The target was molybdopterin-guanine dinucleotide biosynthesis protein A from Paenibacillus.

Target sequence: MLSGVILAGGEKGVARSLRLVGGEAFIECQIREMQKVCQEIIVVTNEPRRLLPVVPRSIRILTDYYPGFGVLSGMHAAFALSKYDDLWVIGSHAPYVYSSSSILRLSETKQRQSVQAVLPVMEEKPEALGGVYSRSCLDVITELIRQEESGVIELLQRISWIGIKLTDWRIWDSYVPTNPNPCTN

Starting minibinder sequence: MREPPDLSGVAPETIAAFLELALQALRESGSDARSARRRYEEAIADASEEDKPIARRLFDRILDQWDQ

Predicted starting complex, target first:
Amino acid sequence: MLSGVILAGGEKGVARSLRLVGGEAFIECQIREMQKVCQEIIVVTNEPRRLLPVVPRSIRILTDYYPGFGVLSGMHAAFALSKYDDLWVIGSHAPYVYSSSSILRLSETKQRQSVQAVLPVMEEKPEALGGVYSRSCLDVITELIRQEESGVIELLQRISWIGIKLTDWRIWDSYVPTNPNPCTN
Amino acid sequence: MREPPDLSGVAPETIAAFLELALQALRESGSDARSARRRYEEAIADASEEDKPIARRLFDRILDQWDQ
């Protein structure tokens, strides 16, 4: 059982979420992919009025209370209110969406390995905003915010996690910077 | 410049829940602030008397952000 979390905050987060990909807002593409496997979807934003027109009514919209703490503030809000213990967390900075089938593989690996997060690895680099997290990370996130930390790198230093290289790039069907509407198919 | 409310000692779940209720009230009221406040007051009616002032300050903060 999986909660989808879209972090659409920060200085340019809403603008990136509203960027058109094949005639549709990028956040609409993200929601459609997450709806295939997530029992709920949570959007966290500092400008909710701008996102409401493109976000279906069934999608939860939150705002972070702790402005200035970046990604961790958005994760804190989503993790605190999530109905489920596994959270697929994505941001707005990447111009692509991993396939839901690839994310289910990360979720299954997370359960088998008993770790708090499983992150996709691209070009030998783990993607912190793209992985599956345990809700148990909330205590660590809360403590980091108390210490005035804002970066997800600090979270990764304090939780158990593993990286999984995704070798089948079927998500490239969703990543088309020059092709028509990758999210309508 | 308004100071943020003092939320020390308030559970993070409580803060996040009040903010979600505020956004939902605005969403369901077509962004009309007066109607949204009335709906919000109904949604928090069962909150503790200690929490209600906190919930109201959080709603006011959402309204300030809403008009930007």

All structures and binding outcomes described here were computed, not measured.

The first step changed A to Y at position 16, in the binder's first helix, where alanine had rested against target L81. Predicted binding was improved, and the variant became the parent, the design on which further substitutions were made. The tyrosine kept that contact, reached target D64, Y65, H76, A77 and A80, and formed a hydrogen bond with H76. Its ring probably filled space that a methyl group had left empty.

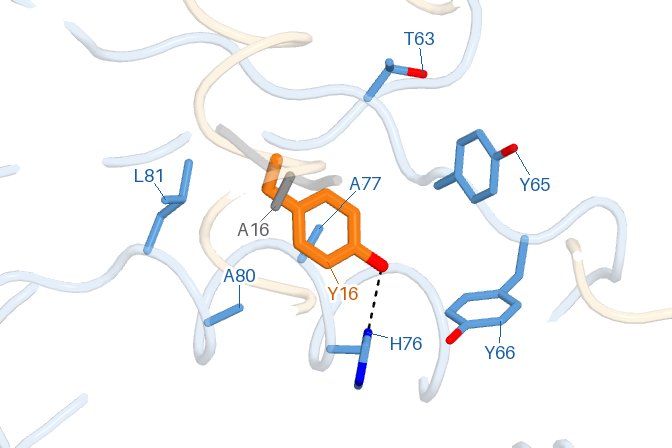
A to Y at position 16, with the old side chain in gray, the new one in orange and target residues, including Y65, H76 and L81, in blue. In every panel, a dashed line is a polar contact in that particular model; only those that persist from model to model count as bonds in the text.

Step two changed Y to M at position 16, replacing the ring that lay among target Y65, H76 and L81. This was predicted to weaken binding, so tyrosine stayed. Methionine reached most of the same residues but lost target D64 and the hydrogen bond, and binder P12 moved from target H76 to Y65. A flexible hydrophobic chain apparently could not match a rigid ring with a polar tip.

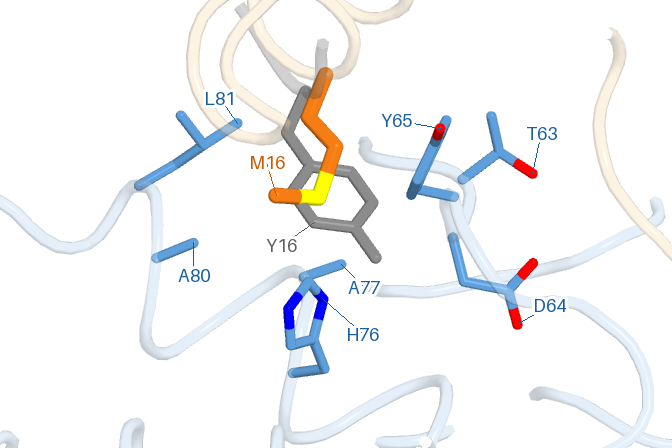
Y to M at position 16, beside target Y65, H76, A77 and L81.

Step three combined Y to S at position 16, A to W at position 17 and W to D at position 66. Binder Y16 had occupied the site by target H76, A17 had grazed target L81, and W66, in the third helix, had lain against target P48, R49 and L52. The variant was less likely to bind, by the model, and was dropped. The binder shifted: S16 made only glancing contacts, W17 found no lasting partner, and D66 formed a salt bridge with target R49 but lost P48 and L52. Removing two aromatic side chains from the interface probably outweighed the new charge pair.

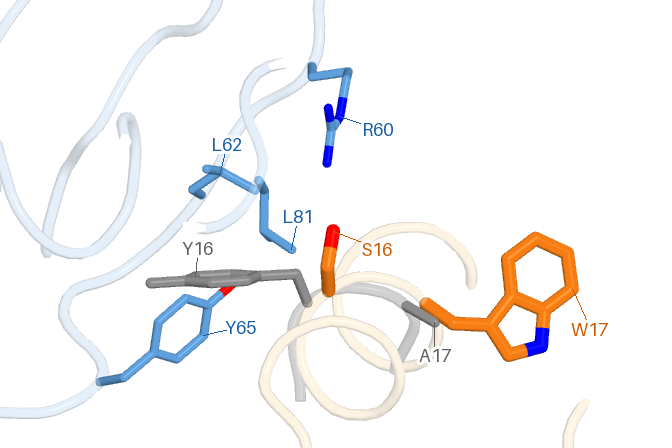
Y to S at position 16 and A to W at position 17, with the old binder laid onto the new pose near target R60, L62, Y65 and L81.

Step four changed Q to R at position 68, the binder's C-terminal residue, which had no stable contact with the target. Predicted binding was essentially unchanged, and the parent was retained. Arginine also failed to engage the target, so its charge presumably had little to act on.

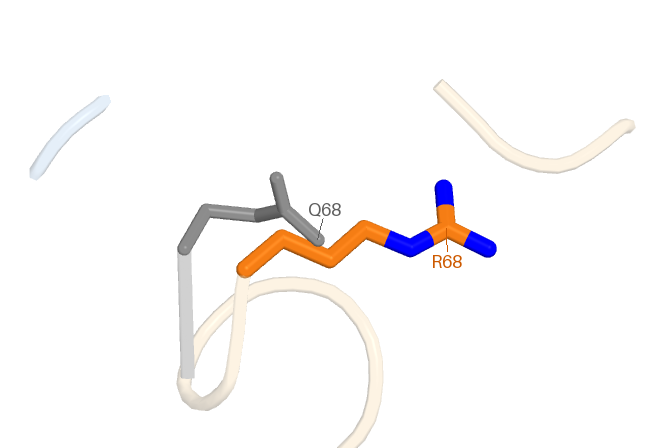
Q to R at position 68, with no target residue close enough to draw.

Step five changed L to N at position 7, Y to N at position 16 and A to M at position 17. In the binder's opening loop, L7 had leaned on target Y65, while Y16 had bonded to target H76 and A17 had skimmed target L81. The set was predicted to weaken binding greatly and was discarded. N7 only brushed target Y65, N16 touched just target L62 and L81, and M17 made no regular contact. Trading two large packing residues for small amides was the likely cost, although their effects could not be separated.

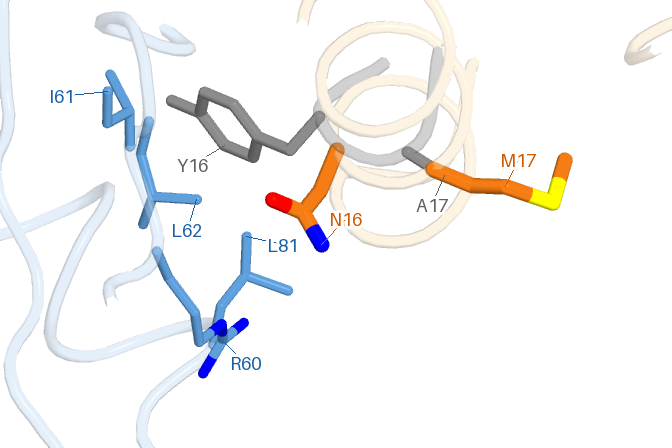
Y to N at position 16 and A to M at position 17, with the old binder laid onto the new pose near target L62 and L81.

Step six brought together P to G at position 4, E to D at position 13 and L to Y at position 23. The loop residue P4 had lightly touched target Y66 and P67. In the first helix, E13 had met target A80 and formed a salt bridge with R135, and L23 had nestled against target P48, I61, L62 and T63. The variant was far inferior by the score, and the parent stood. G4 grazed target Y65 and the shorter D13 lost the salt bridge, whereas Y23 kept leucine's partners and added a hydrogen bond to target T63. A looser loop, the lost charge pair or crowding by tyrosine could each have been responsible.

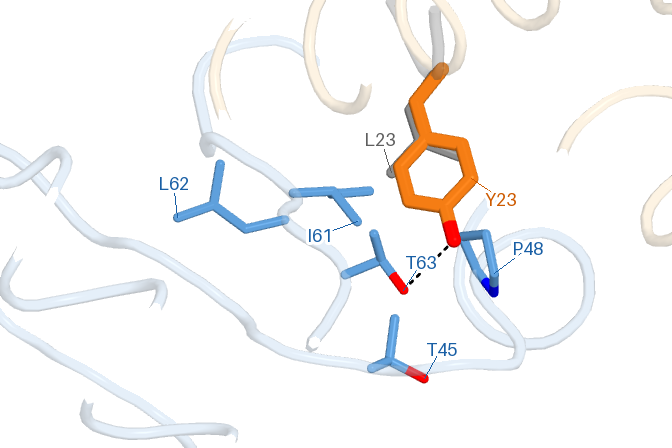
L to Y at position 23, beside target P48, I61, L62 and T63.

Step seven made three substitutions in the third helix: I to A at position 54, R to Y at position 61 and Q to R at position 65. Binder I54 had no lasting target contact, R61 had touched target Y65 and bonded to its backbone, and Q65 had hydrogen-bonded to target T63 and the backbone of N46. The combination was expected to help, and all three entered the parent. Neither A54 nor Y61 engaged the target, and R65 kept only the bond to target N46. At target R49, binder D67 gained a salt bridge while binder W66 lost a backbone hydrogen bond. These contacts did not clearly explain the gain, and no single substitution could be credited.

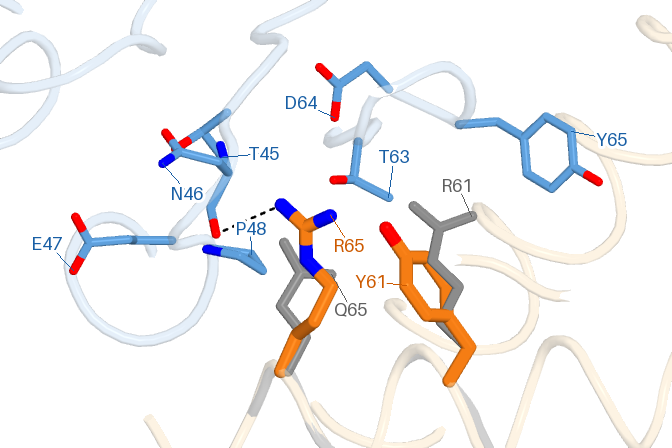
Q to R at position 65 and R to Y at position 61, near target N46, T63 and Y65.

Step eight tried Q to R at position 68 on the new parent, whose terminal glutamine still had no firm partner. The variant was about as likely to bind, by the model, and was not kept. Once again, arginine formed no persistent contact with the target.

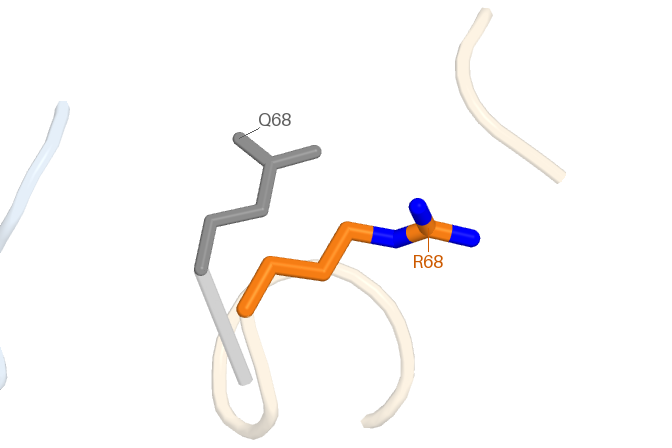
Q to R at position 68, with no target residue within drawing distance.

Step nine changed Y to W at position 16, E to N at position 20 and L to K at position 23, all along one face of the first helix. Y16 had bonded to target H76, E20 had formed a salt bridge with target R60 while touching L62 and L81, and L23 had covered the patch around target P48 and I61. Predicted binding was sharply reduced, and the set was rejected. The binder could not be placed reliably, leaving no new contacts to interpret. Plausible causes included the bulkier ring, the missing negative charge and a lysine facing a largely hydrophobic surface.

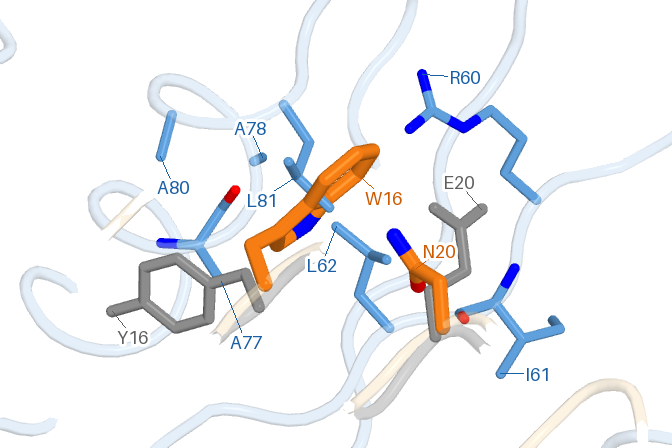
Y to W at position 16 and E to N at position 20, laid onto the parent's pose near target R60, L62, A77 and L81.

Step ten combined E to R at position 13, Y to A at position 16 and R to Q at position 65. In this parent, E13 had only skimmed target A80 and L81, Y16 had filled the site by target H76, and R65 had bonded to the backbone of target N46. The changes were expected to hurt badly, and none was retained. In a shifted pose, R13 formed a salt bridge with target E148, A16 touched target Y66 and made a backbone hydrogen bond to it, and Q65 grazed target R60 and L62. The new salt bridge apparently could not make up for the contacts lost, including that between binder D67 and target R49.

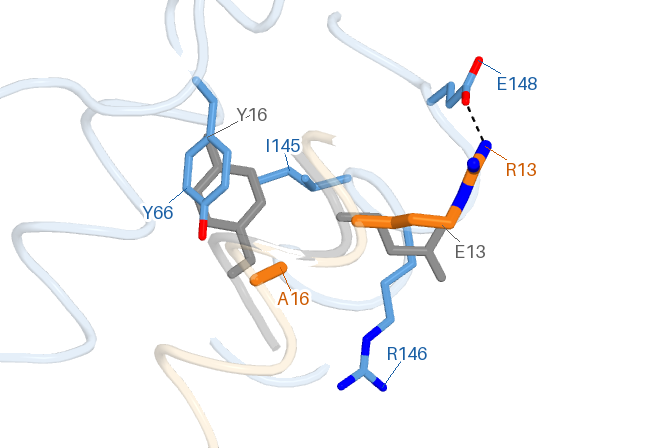
Y to A at position 16 and E to R at position 13, with the old binder laid onto the new pose near target Y66 and E148.

Step eleven changed E to R at position 13 alone, where glutamate had made faint contact with target A80 and L81. The variant was much less likely to bind, by the model, so glutamate remained. No dependable pose emerged, and the old contacts were too slight to explain so large an effect. Charge repulsion was one possibility, since E13 had paired with target R135 in an earlier parent.

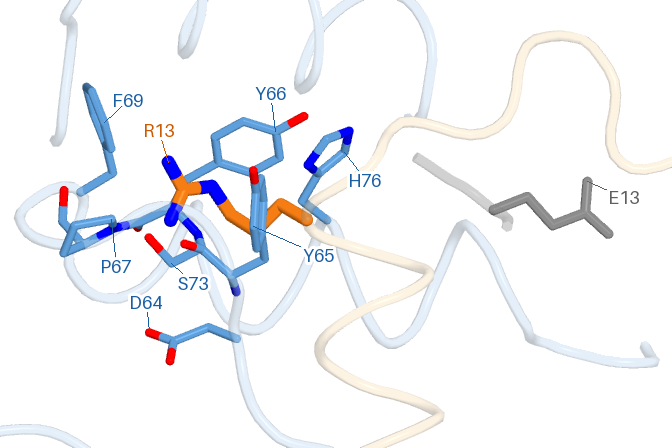
E to R at position 13, laid onto the parent's pose near target Y65, Y66, P67 and H76.

Step twelve changed L to I at position 23, where leucine had sat against target P48, I61, L62 and T63. The substitution was predicted to strengthen binding and was carried forward. Isoleucine touched the same residues, and binder S31 gained a hydrogen bond to target R49. Because isoleucine is the same size as leucine but branches nearer the backbone, the benefit may have come from a closer match in shape.

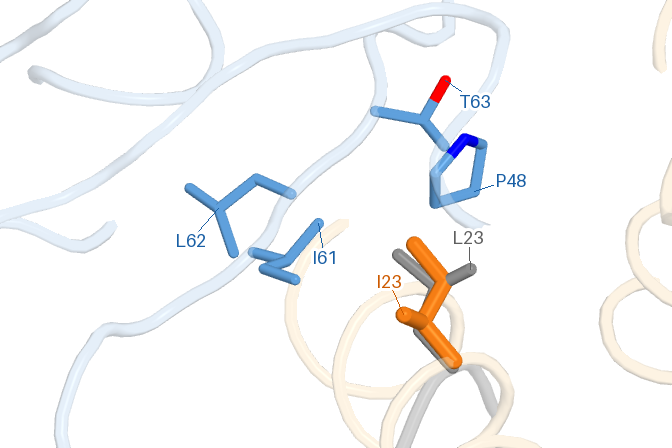
L to I at position 23, beside target P48, I61, L62 and T63.

Step thirteen changed L to W at position 7, E to K at position 20 and Q to Y at position 68. The backbone of L7 had hydrogen-bonded to target Y65, E20 had paired with target R60 and touched L62, and Q68 had brushed target E47. The variant was far inferior by the score and was set aside. Its position on the target was uncertain. Placing a positive lysine opposite target R60 was a likely cause, though the other substitutions may have contributed.

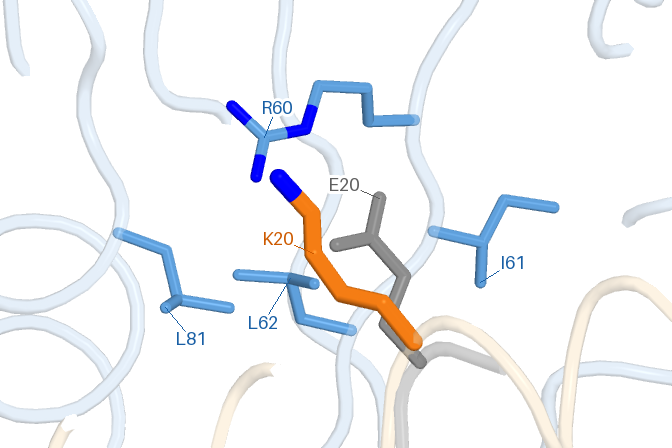
E to K at position 20, laid onto the parent's pose near target R60, L62 and L81.

Step fourteen changed P to V at position 5, a loop residue whose backbone had hydrogen-bonded to target Y65. Predicted binding was greatly reduced, and proline was kept. The model found no convincing placement for the variant. Valine can make the same backbone bond, so proline's value may have lain in its ring, which restricts the backbone and could have held the loop in shape.

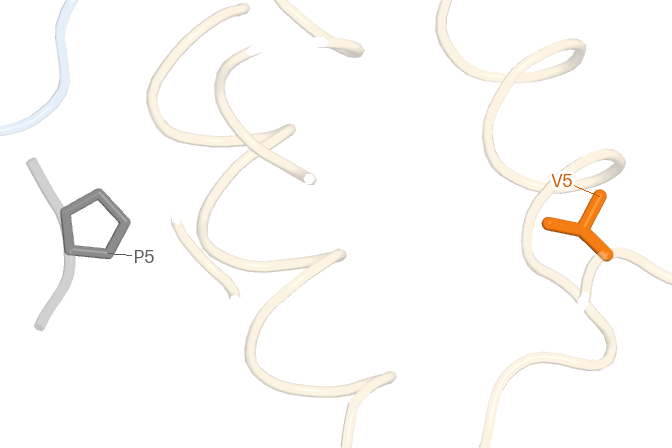
P to V at position 5, laid onto the parent's pose, with no target residue near enough to show.

Step fifteen changed A to S at position 17, in the first helix, where alanine had just reached target L81. Predicted binding was about the same, and the parent stayed. Serine made the same marginal contact, suggesting that a small side chain at this edge could be either polar or nonpolar.

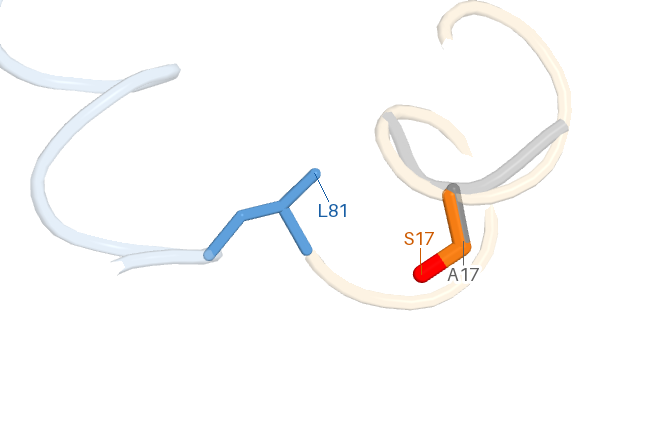
A to S at position 17, beside target L81.

Step sixteen changed E to L at position 20, replacing the glutamate that had paired with target R60 and rested on L62. This was predicted to weaken binding severely and was not adopted. No trustworthy pose was obtained. Leucine offers hydrophobic surface but cannot form a salt bridge, so the negative charge probably mattered, a reading that also fitted the combinations containing asparagine or lysine here.

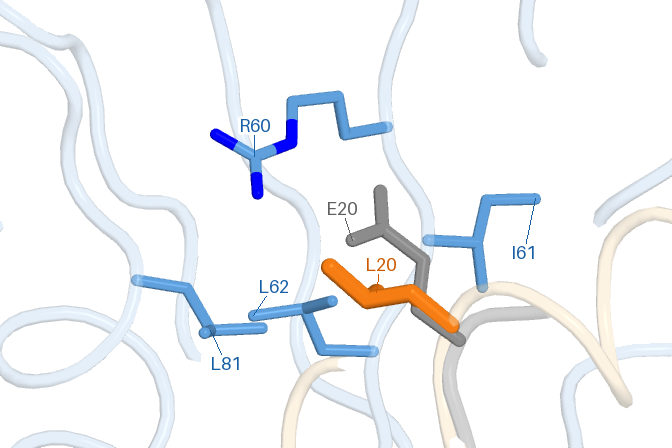
E to L at position 20, laid onto the parent's pose near target R60, I61, L62 and L81.

Step seventeen changed S to E at position 35, in the second helix, where serine had no sustained target contact. The substitution was expected to make little difference and was left out. Glutamate found no target partner either, which probably explained the neutral result.

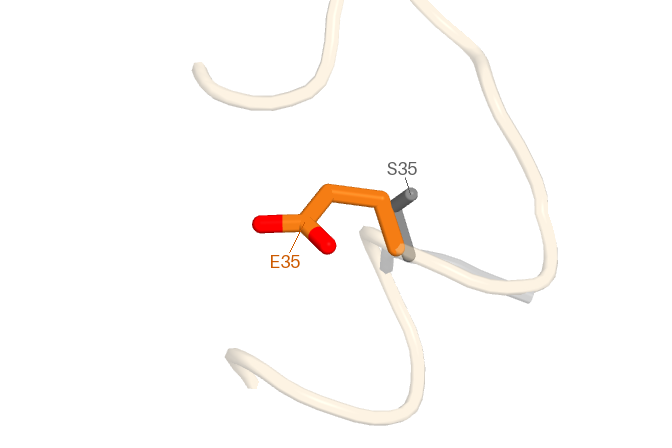
S to E at position 35, with no target residue close enough to appear.

The best design was the parent produced by step twelve. It carried A to Y at position 16, L to I at position 23, I to A at position 54, R to Y at position 61 and Q to R at position 65. Its predicted binding was greatly improved over the start, and its interface was modelled with confidence.

Final sequence: MREPPDLSGVAPETIYAFLELAIQALRESGSDARSARRRYEEAIADASEEDKPAARRLFDYILDRWDQ

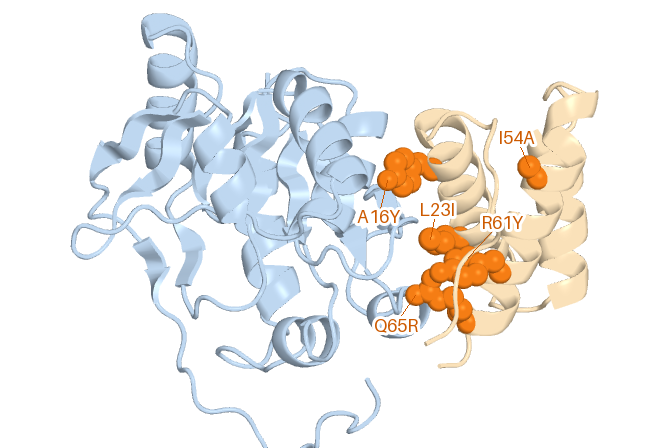
The whole final complex, with the target in pale blue, the binder in pale orange and side chains that differ from the start as orange spheres.

Overall, the predictions favored a binder whose first helix carried most of the interface. They preferred tyrosine at position 16, filling the site by target Y65, H76 and L81; glutamate at position 20, facing target R60; and a compact hydrophobic residue at position 23, with isoleucine the best tried. Binder I15, L19 and R27 extended this face, with R27 bonding to the target backbone, but were never varied. On one flank, the binder's opening loop held target Y65 through backbone hydrogen bonds, with proline preferred at position 5. On the other, binder W66 covered target P48, R49 and L52, binder S31 and D67 engaged R49, and binder R65 bonded to target N46, although none of these was tested alone.

The predictions argued against replacing binder Y16 or P5, removing the negative charge at position 20, or putting arginine at position 13. Tyrosine or lysine at position 23 and aspartate at position 66 also looked unfavorable, but were tried only in combinations. Single substitutions at the peripheral positions 17, 35 and 68 were tolerated and brought no predicted gain.